Interviewer: How does a helical binder grip a row of beta strands that exposes both greasy side chains and polar backbone? That is the problem on this 4'-phosphopantetheinyl transferase superfamily protein from Cyanophyceae.

The target is: MFQDSVARTKIKGVGVDIASISRIAQLIKNYDRETLTTVFTAGELDYCSSASDLELAYTLCFAIKESVGKALATGLVDIDWHEIEAELNNDRPKICLHGKAHVREQKLGIKKWLVNWWEWECYVLVHVLAV

The starting 70-residue minibinder is: DDEKDEEKTEKEVSKQVEEQEKKVVKEVKDIDEDSELFEKMLEKALKKLAKETLKLVKEELKEKDDDDDD

A model of the two together, with the target as the first chain:
Amino acid sequence: MFQDSVARTKIKGVGVDIASISRIAQLIKNYDRETLTTVFTAGELDYCSSASDLELAYTLCFAIKESVGKALATGLVDIDWHEIEAELNNDRPKICLHGKAHVREQKLGIKKWLVNWWEWECYVLVHVLAV
Amino acid sequence: DDEKDEEKTEKEVSKQVEEQEKKVVKEVKDIDEDSELFEKMLEKALKKLAKETLKLVKEELKEKDDDDDD
Repeated sequence: MFQDSVARTKIKGVGVDIASISRIAQLIKNYDRETLTTVFTAGELDYCSSASDLELAYTLCFAIKESVGKALATGLVDIDWHEIEAELNNDRPKICLHGKAHVREQKLGIKKWLVNWWEWECYVLVHVLAV
Repeated sequence: DDEKDEEKTEKEVSKQVEEQEKKVVKEVKDIDEDSELFEKMLEKALKKLAKETLKLVKEELKEKDDDDDD
């Protein structure tokens, strides 16, 4: 009755981004921690600052946030950057949305996020899937 | 019917990836690097990543077909 005959899309969105490691390295060098918390969560800052390749870790977090914005179709309008959190302590990054970003993913029916990425030259290439 | 839904989903994801990759390549070319060799190498890297992403899409679609309702 309430299920429709139209095929449901299991993939709710996709985001693609590339980020320059050298530009992100400049960002984290040029701004204090208070300013960086407008972009990164405290957990991200703690993890990335202790990573063996911290510039890569920060760049991956940054590219993931941009990719999520593209997958949400509206970009990051009305969403704060730190509401998109990347957890890098796993084989594949995990994404957790908070606040308004979480409300947005719920409205879109997104139940989980998948991330595929690699480092290429001085760039980080990221794809995210909203599922 | 499920195969048609999966093909439609895979095609839509592939289309979105392709569209966004073209934009990303253009943005890098306009701002950072205007080199035909660099552009070709970047496109190749992005296509390799897209292939891996489509594997994830296929795996996700197959897994949900089995018994992922509850």

Designer: Every structure and binding effect here is computed rather than measured, a judgment drawn from how a predictive model rates the interface.

Interviewer: Take V24E+E52S. The binder's V24, in helix 1, rests on target I18, and its E52, in helix 2, grazes target N116. Is affinity likely to rise or fall?

Designer: Likely to rise, and this becomes the current lead. E24 keeps the contact with target I18, hydrogen-bonds to its backbone and forms a salt bridge with target K70, despite the like charge of target D17 nearby. S52 hydrogen-bonds to target N116. These polar links plausibly help, though neither edit can be credited alone.

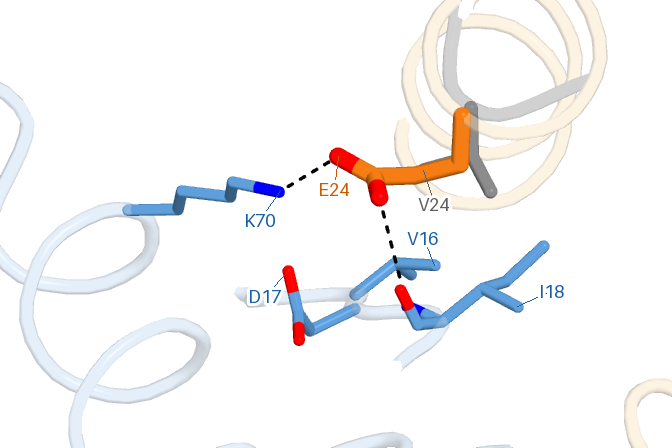
V24E beside target V16, D17, I18 and K70, with the old side chain gray, the new one orange and target residues blue. These views use one predicted model apiece and draw its polar contacts as dashes; the discussion ignores those that don't recur across predictions.

Interviewer: L49, in binder helix 2, lies against target N116, W117, W118, L125 and H127. Is L49F an improvement?

Designer: Yes, a predicted improvement, and it carries forward. F49 keeps those neighbors and adds target V126, while binder S52 now reaches target W118. A broad aromatic ring probably covers this stretch of sheet more fully.

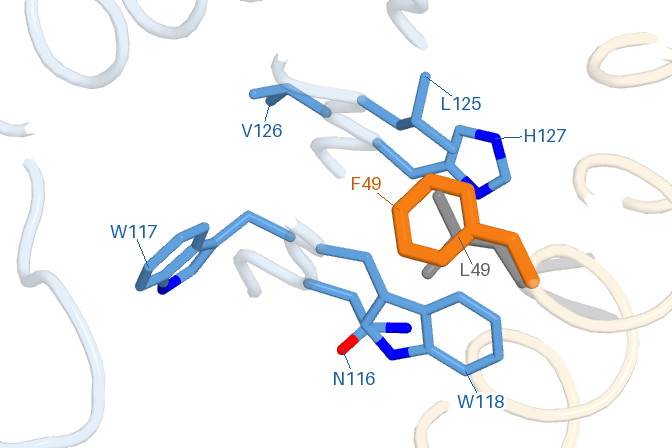
L49F among target N116, W117, W118, L125, V126 and H127.

Interviewer: One turn away, binder A45 touches target W120. How is binding affected by A45V?

Designer: It isn't, really, in the prediction, so the current lead stays. Valine reaches target W118 and L125 as well, while binder L61 loses target K10. There seems to be room for the larger side chain, without a net benefit.

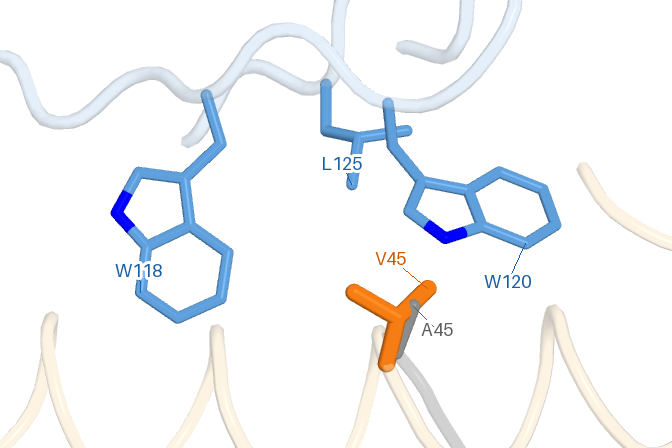
A45V beside target W118, W120 and L125.

Interviewer: Binder V17, in helix 1, contacts target V16 and H127, and binder V57, in helix 2, meets target L129. Does binding go down after V17K+V57I?

Designer: Yes, predicted binding drops sharply, and the edits are discarded. The binder cannot be placed reliably, so there are no new contacts to interpret. Burying lysine's charge could be costly, but the isoleucine may contribute too.

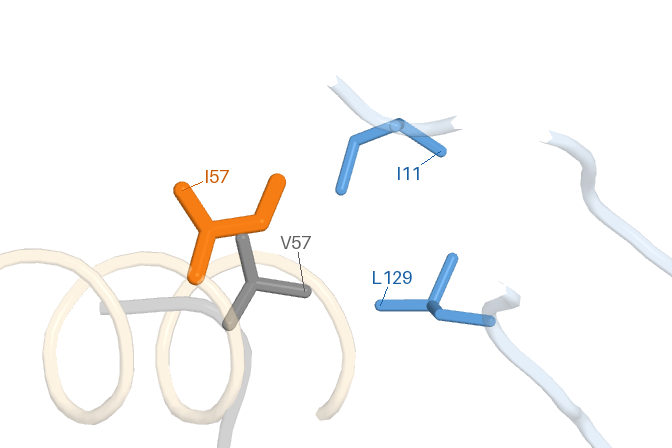
V57I with target I11 and L129.

Interviewer: D68, in the binder's tail, has no lasting contact with the target. Is D68E likely to be harmful?

Designer: No, likely neutral, and the current lead is unchanged. Glutamate finds no stable partner either, as seems reasonable for one acid replacing another away from the interface.

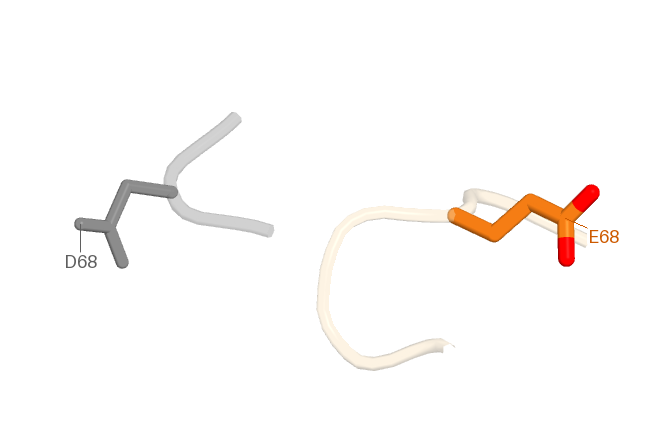
D68E, with the old binder laid onto the new pose and no target residue near enough to draw.

Interviewer: Binder V13, in helix 1, nestles against target I11, V14 and L129, while binder L42, in helix 2, touches target W120. Would you expect V13Y+L42V to help engagement?

Designer: No, I expect it to hinder engagement severely, so it is dropped. No trustworthy binding arrangement emerges. Tyrosine may crowd its site, or valine may leave a gap, but contacts cannot settle that.

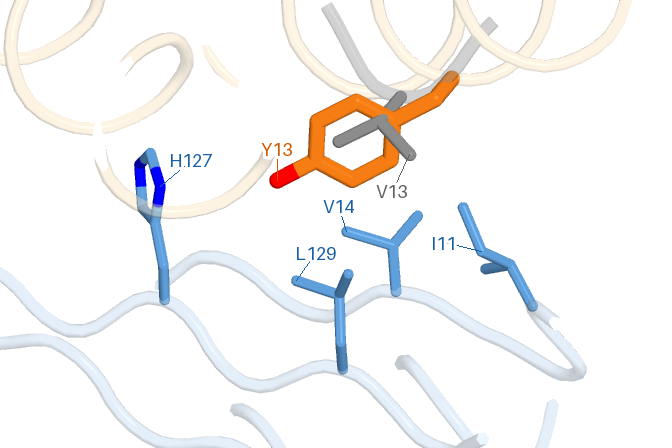
V13Y with target I11, V14, H127 and L129.

Interviewer: Back to binder V57 and its neighbor, target L129. Is V57W likely to gain or lose affinity?

Designer: Likely to lose it, so valine stays. Tryptophan touches target L114 as well as L129, but binder V13, V17 and E60 lose target V14, V16 and V131, respectively. The bulky ring may win its local contact by shifting both helices.

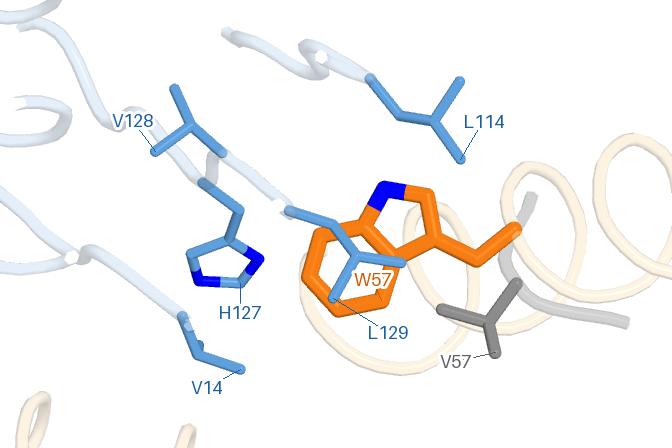
V57W among target V14, L114, H127, V128 and L129.

Interviewer: In helix 1, binder T9 touches target I11, and binder Q20 hydrogen-bonds to the backbone of target V14 and V16. Does T9R+Q20M improve binding?

Designer: No, it is a predicted regression and isn't kept. R9 retains target I11 and bonds to the backbone of the target's own T9. M20 lies along the strand without glutamine's hydrogen bonds, and binder E24 loses its bond to target I18. I suspect the exposed backbone needs polar partners, though the edits aren't separated.

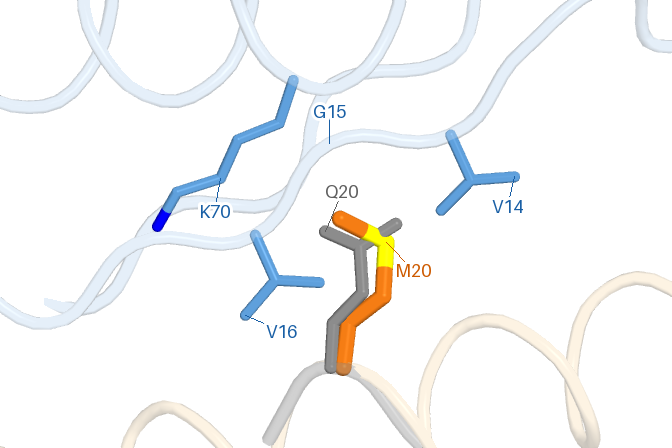
Q20M beside target V14, G15, V16 and K70.

Interviewer: Binder E21, in helix 1, hydrogen-bonds to target H127, and binder F49 covers the patch around target W118 and L125. What does E21A+F49Q do to binding?

Designer: The modelled effect is strongly negative, and the current lead stands. A21 loses the histidine bond and only brushes target V16. Q49 hydrogen-bonds to target H127 and the backbone of target N116 and L125. Those bonds apparently cannot make up for removing the ring and the glutamate together.

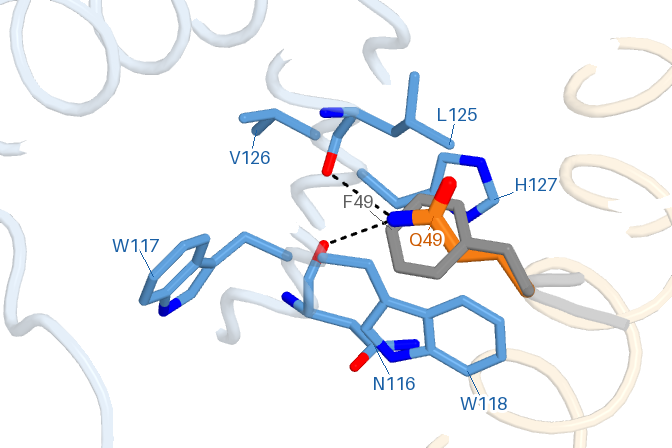
F49Q among target N116, W117, W118, L125, V126 and H127.

Interviewer: Consider E21Q+E27R+A45V. Binder E21 bonds to target H127, E27 in the same helix has no regular partner, and binder A45 touches target W120. Does binding go down?

Designer: No, it is predicted to go up, making this the current lead. Q21 keeps the histidine bond, R27 hydrogen-bonds to the backbone of target I18, and V45 contacts target W118, W120 and L125. Since A45V alone looks neutral, the gain probably involves the other edits or the combination. Arginine's long reach to the backbone is one candidate.

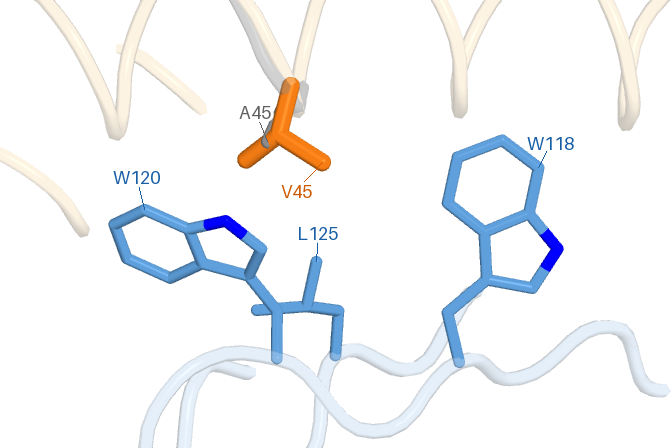
A45V with target W118, W120 and L125.

Interviewer: Near the end of helix 2, binder L61 leans on target K10. Is L61A likely to do harm?

Designer: Yes, it is likely harmful, so leucine stays. Alanine only skims target T9, and binder T9, V13 and V57 lose target I11, V14 and L129, respectively. Leucine's length may help seat this end of both helices.

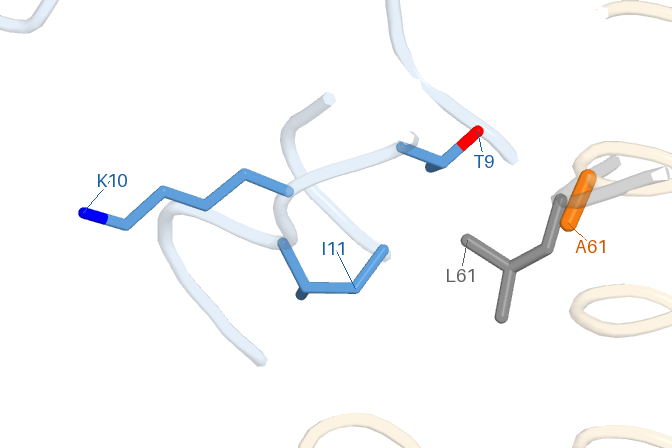
L61A near target T9, K10 and I11.

Interviewer: Binder Q21 bonds to target H127, while in helix 2, L46 touches target I18 and L125, and F49 covers the sheet. Should Q21S+L46R+F49H help the binder engage?

Designer: No, it is expected to hinder engagement greatly and is set aside. S21 scarcely reaches target V16 and H127, and R46 has no settled contact. H49 keeps most of phenylalanine's neighbors and bonds to the backbone of target N116. Lost nonpolar packing and the missing bond at position 21 could both matter.

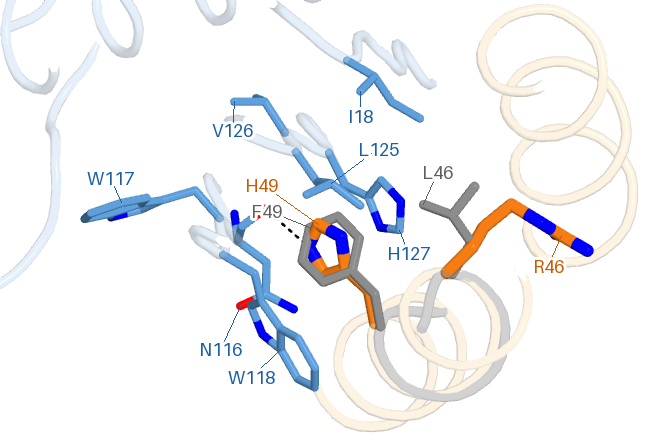
F49H and L46R with target I18, N116, W118, L125 and H127.

Interviewer: F49L+K64Q changes that same ring and binder K64, which sits late in helix 2 against target K10. Would affinity be gained or lost?

Designer: Likely neither; predicted affinity holds, and so does the current lead. L49 touches a smaller patch, target W118, L125 and H127, while Q64 adds a bond to the backbone of target K10. Given phenylalanine's earlier advantage, Q64 may be compensating, or the ring may matter less in this background.

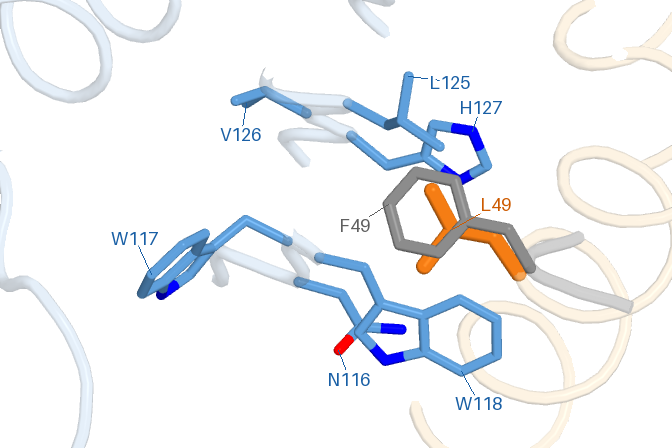
F49L among target N116, W117, W118, L125, V126 and H127.

Interviewer: Binder E24 links to target K70 and the I18 backbone, and binder T53, in helix 2, hydrogen-bonds to target N116 and H127. Is E24Y+T53A an improvement?

Designer: No, it is a large computed regression and goes no further. The binder's placement becomes too uncertain to describe. Tyrosine cannot make the salt bridge and alanine lacks threonine's hydroxyl, so either edit could remove an anchor.

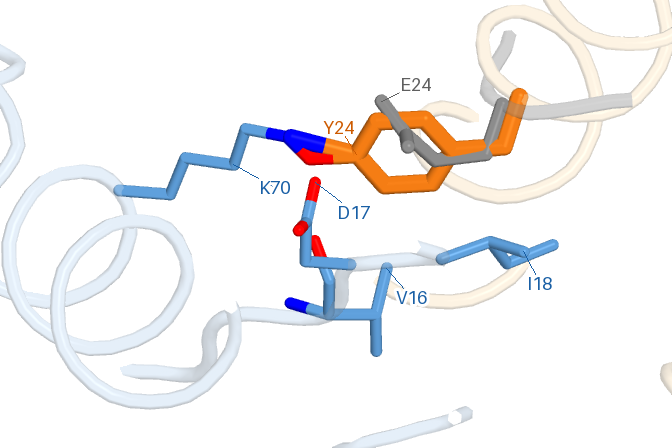
E24Y with target V16, D17, I18 and K70.

Interviewer: E24D+F38S+F49K alters that glutamate, the ring on the sheet, and binder F38, which meets target W120 and Y123 from helix 2. How is binding affected?

Designer: Very negatively, by prediction, so none of it is kept. D24 retains the salt bridge to target K70 but loses the backbone bond. S38 has no persistent contact, and K49 touches only target W118. Removing aromatic cover from a greasy surface is a plausible cause, alongside aspartate's shorter reach.

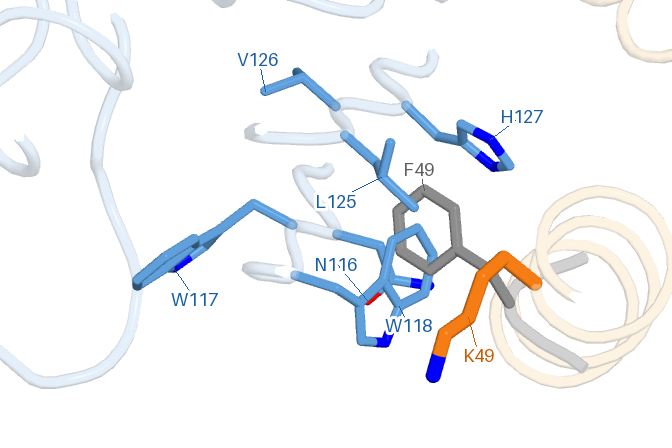
F49K among target N116, W117, W118, L125, V126 and H127.

Interviewer: In binder helix 1, K8 has no stable partner, V13 touches target I11 and V14, and Q20 bonds to the target backbone. Does binding fall with K8R+V13M+Q20V?

Designer: Yes, it is predicted to fall steeply, and the current lead remains. R8 is still unengaged, M13 keeps only target I11, and V20 touches target V14 and V16 without hydrogen bonds. That echoes the design containing Q20M, although neither isolates position 20.

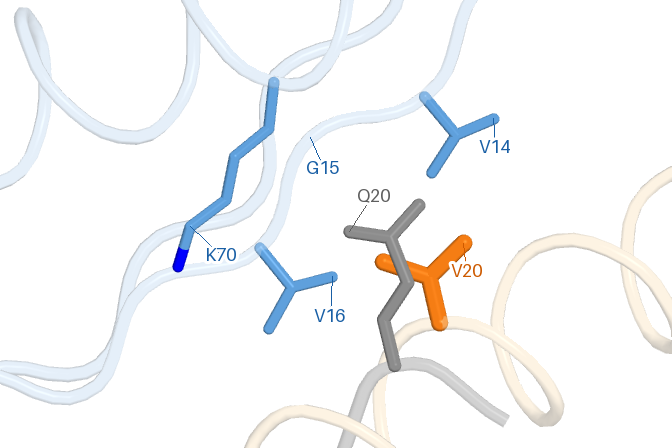
Q20V beside target V14, G15, V16 and K70.

Interviewer: Also in helix 1, binder E12 makes no consistent contact, and binder V25 just brushes target I18. Is E12H+V25D likely to be harmful?

Designer: Yes, likely very harmful, and it is rejected. The prediction gives no dependable placement, and the old contacts don't explain so large a loss. Aspartate might destabilize the helix or its packing within the binder, but that is conjecture.

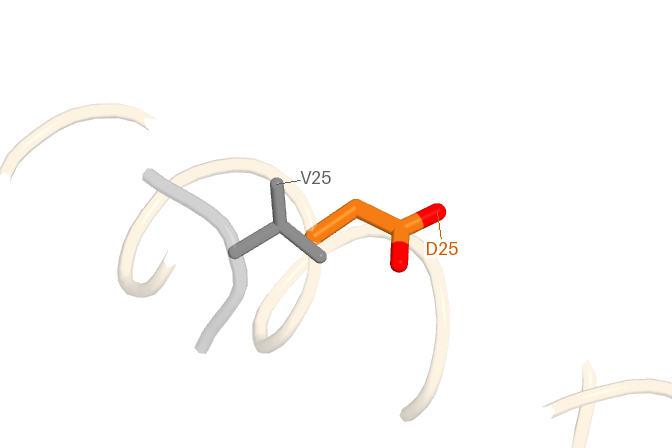
V25D, with no target residue near enough to draw.

Interviewer: Which design comes out best overall?

Designer: The one carrying E21Q+V24E+E27R+A45V+L49F+E52S. It is predicted to bind far better than the start, with a confidently modelled interface.

Its sequence is: DDEKDEEKTEKEVSKQVEEQQKKEVKRVKDIDEDSELFEKMLEKVLKKFAKSTLKLVKEELKEKDDDDDD

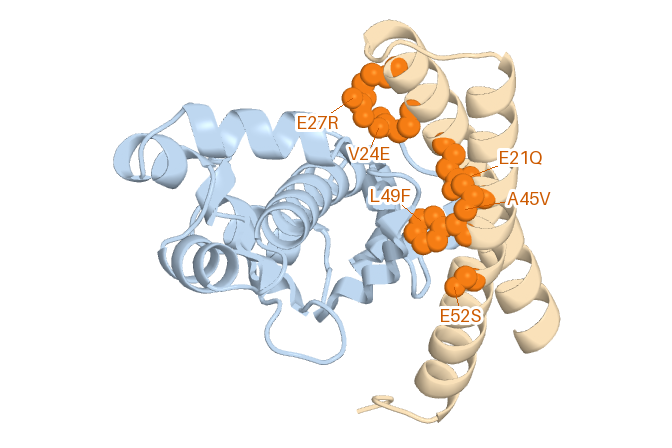
The final complex, with the target pale blue, the binder pale orange and side chains that differ from the start as orange spheres.

Interviewer: What does this target want from a binder?

Designer: Along helix 1, the predictions favor polar side chains long enough to reach exposed backbone: Q20 for target V14 and V16, and E24 and R27 for target I18. Binder E24 also pairs with target K70. Glutamine or glutamate at binder position 21 bonds to target H127, while S52 and T53 in helix 2 supply small hydroxyl partners around target N116.

Elsewhere on helix 2, they favor nonpolar cover for target I18, W118, W120 and L125, supplied by binder F38, L42, L46 and F49. Leucine at 49 is tolerated alongside K64Q, and either alanine or valine suits 45. Toward the binder's ends, they favor keeping compact valines at 13, 17 and 57, and leucine at 61.

The clearest things to avoid are tryptophan at 57 and alanine at 61. Designs with several edits also argue, less specifically, against polar residues at 49, charges at 17, 25 or 46, and removing the hydrogen bonds at 20, 21, 24 or 53. In these predictions, an added contact is worth little if the rest of the interface loosens to make room for it.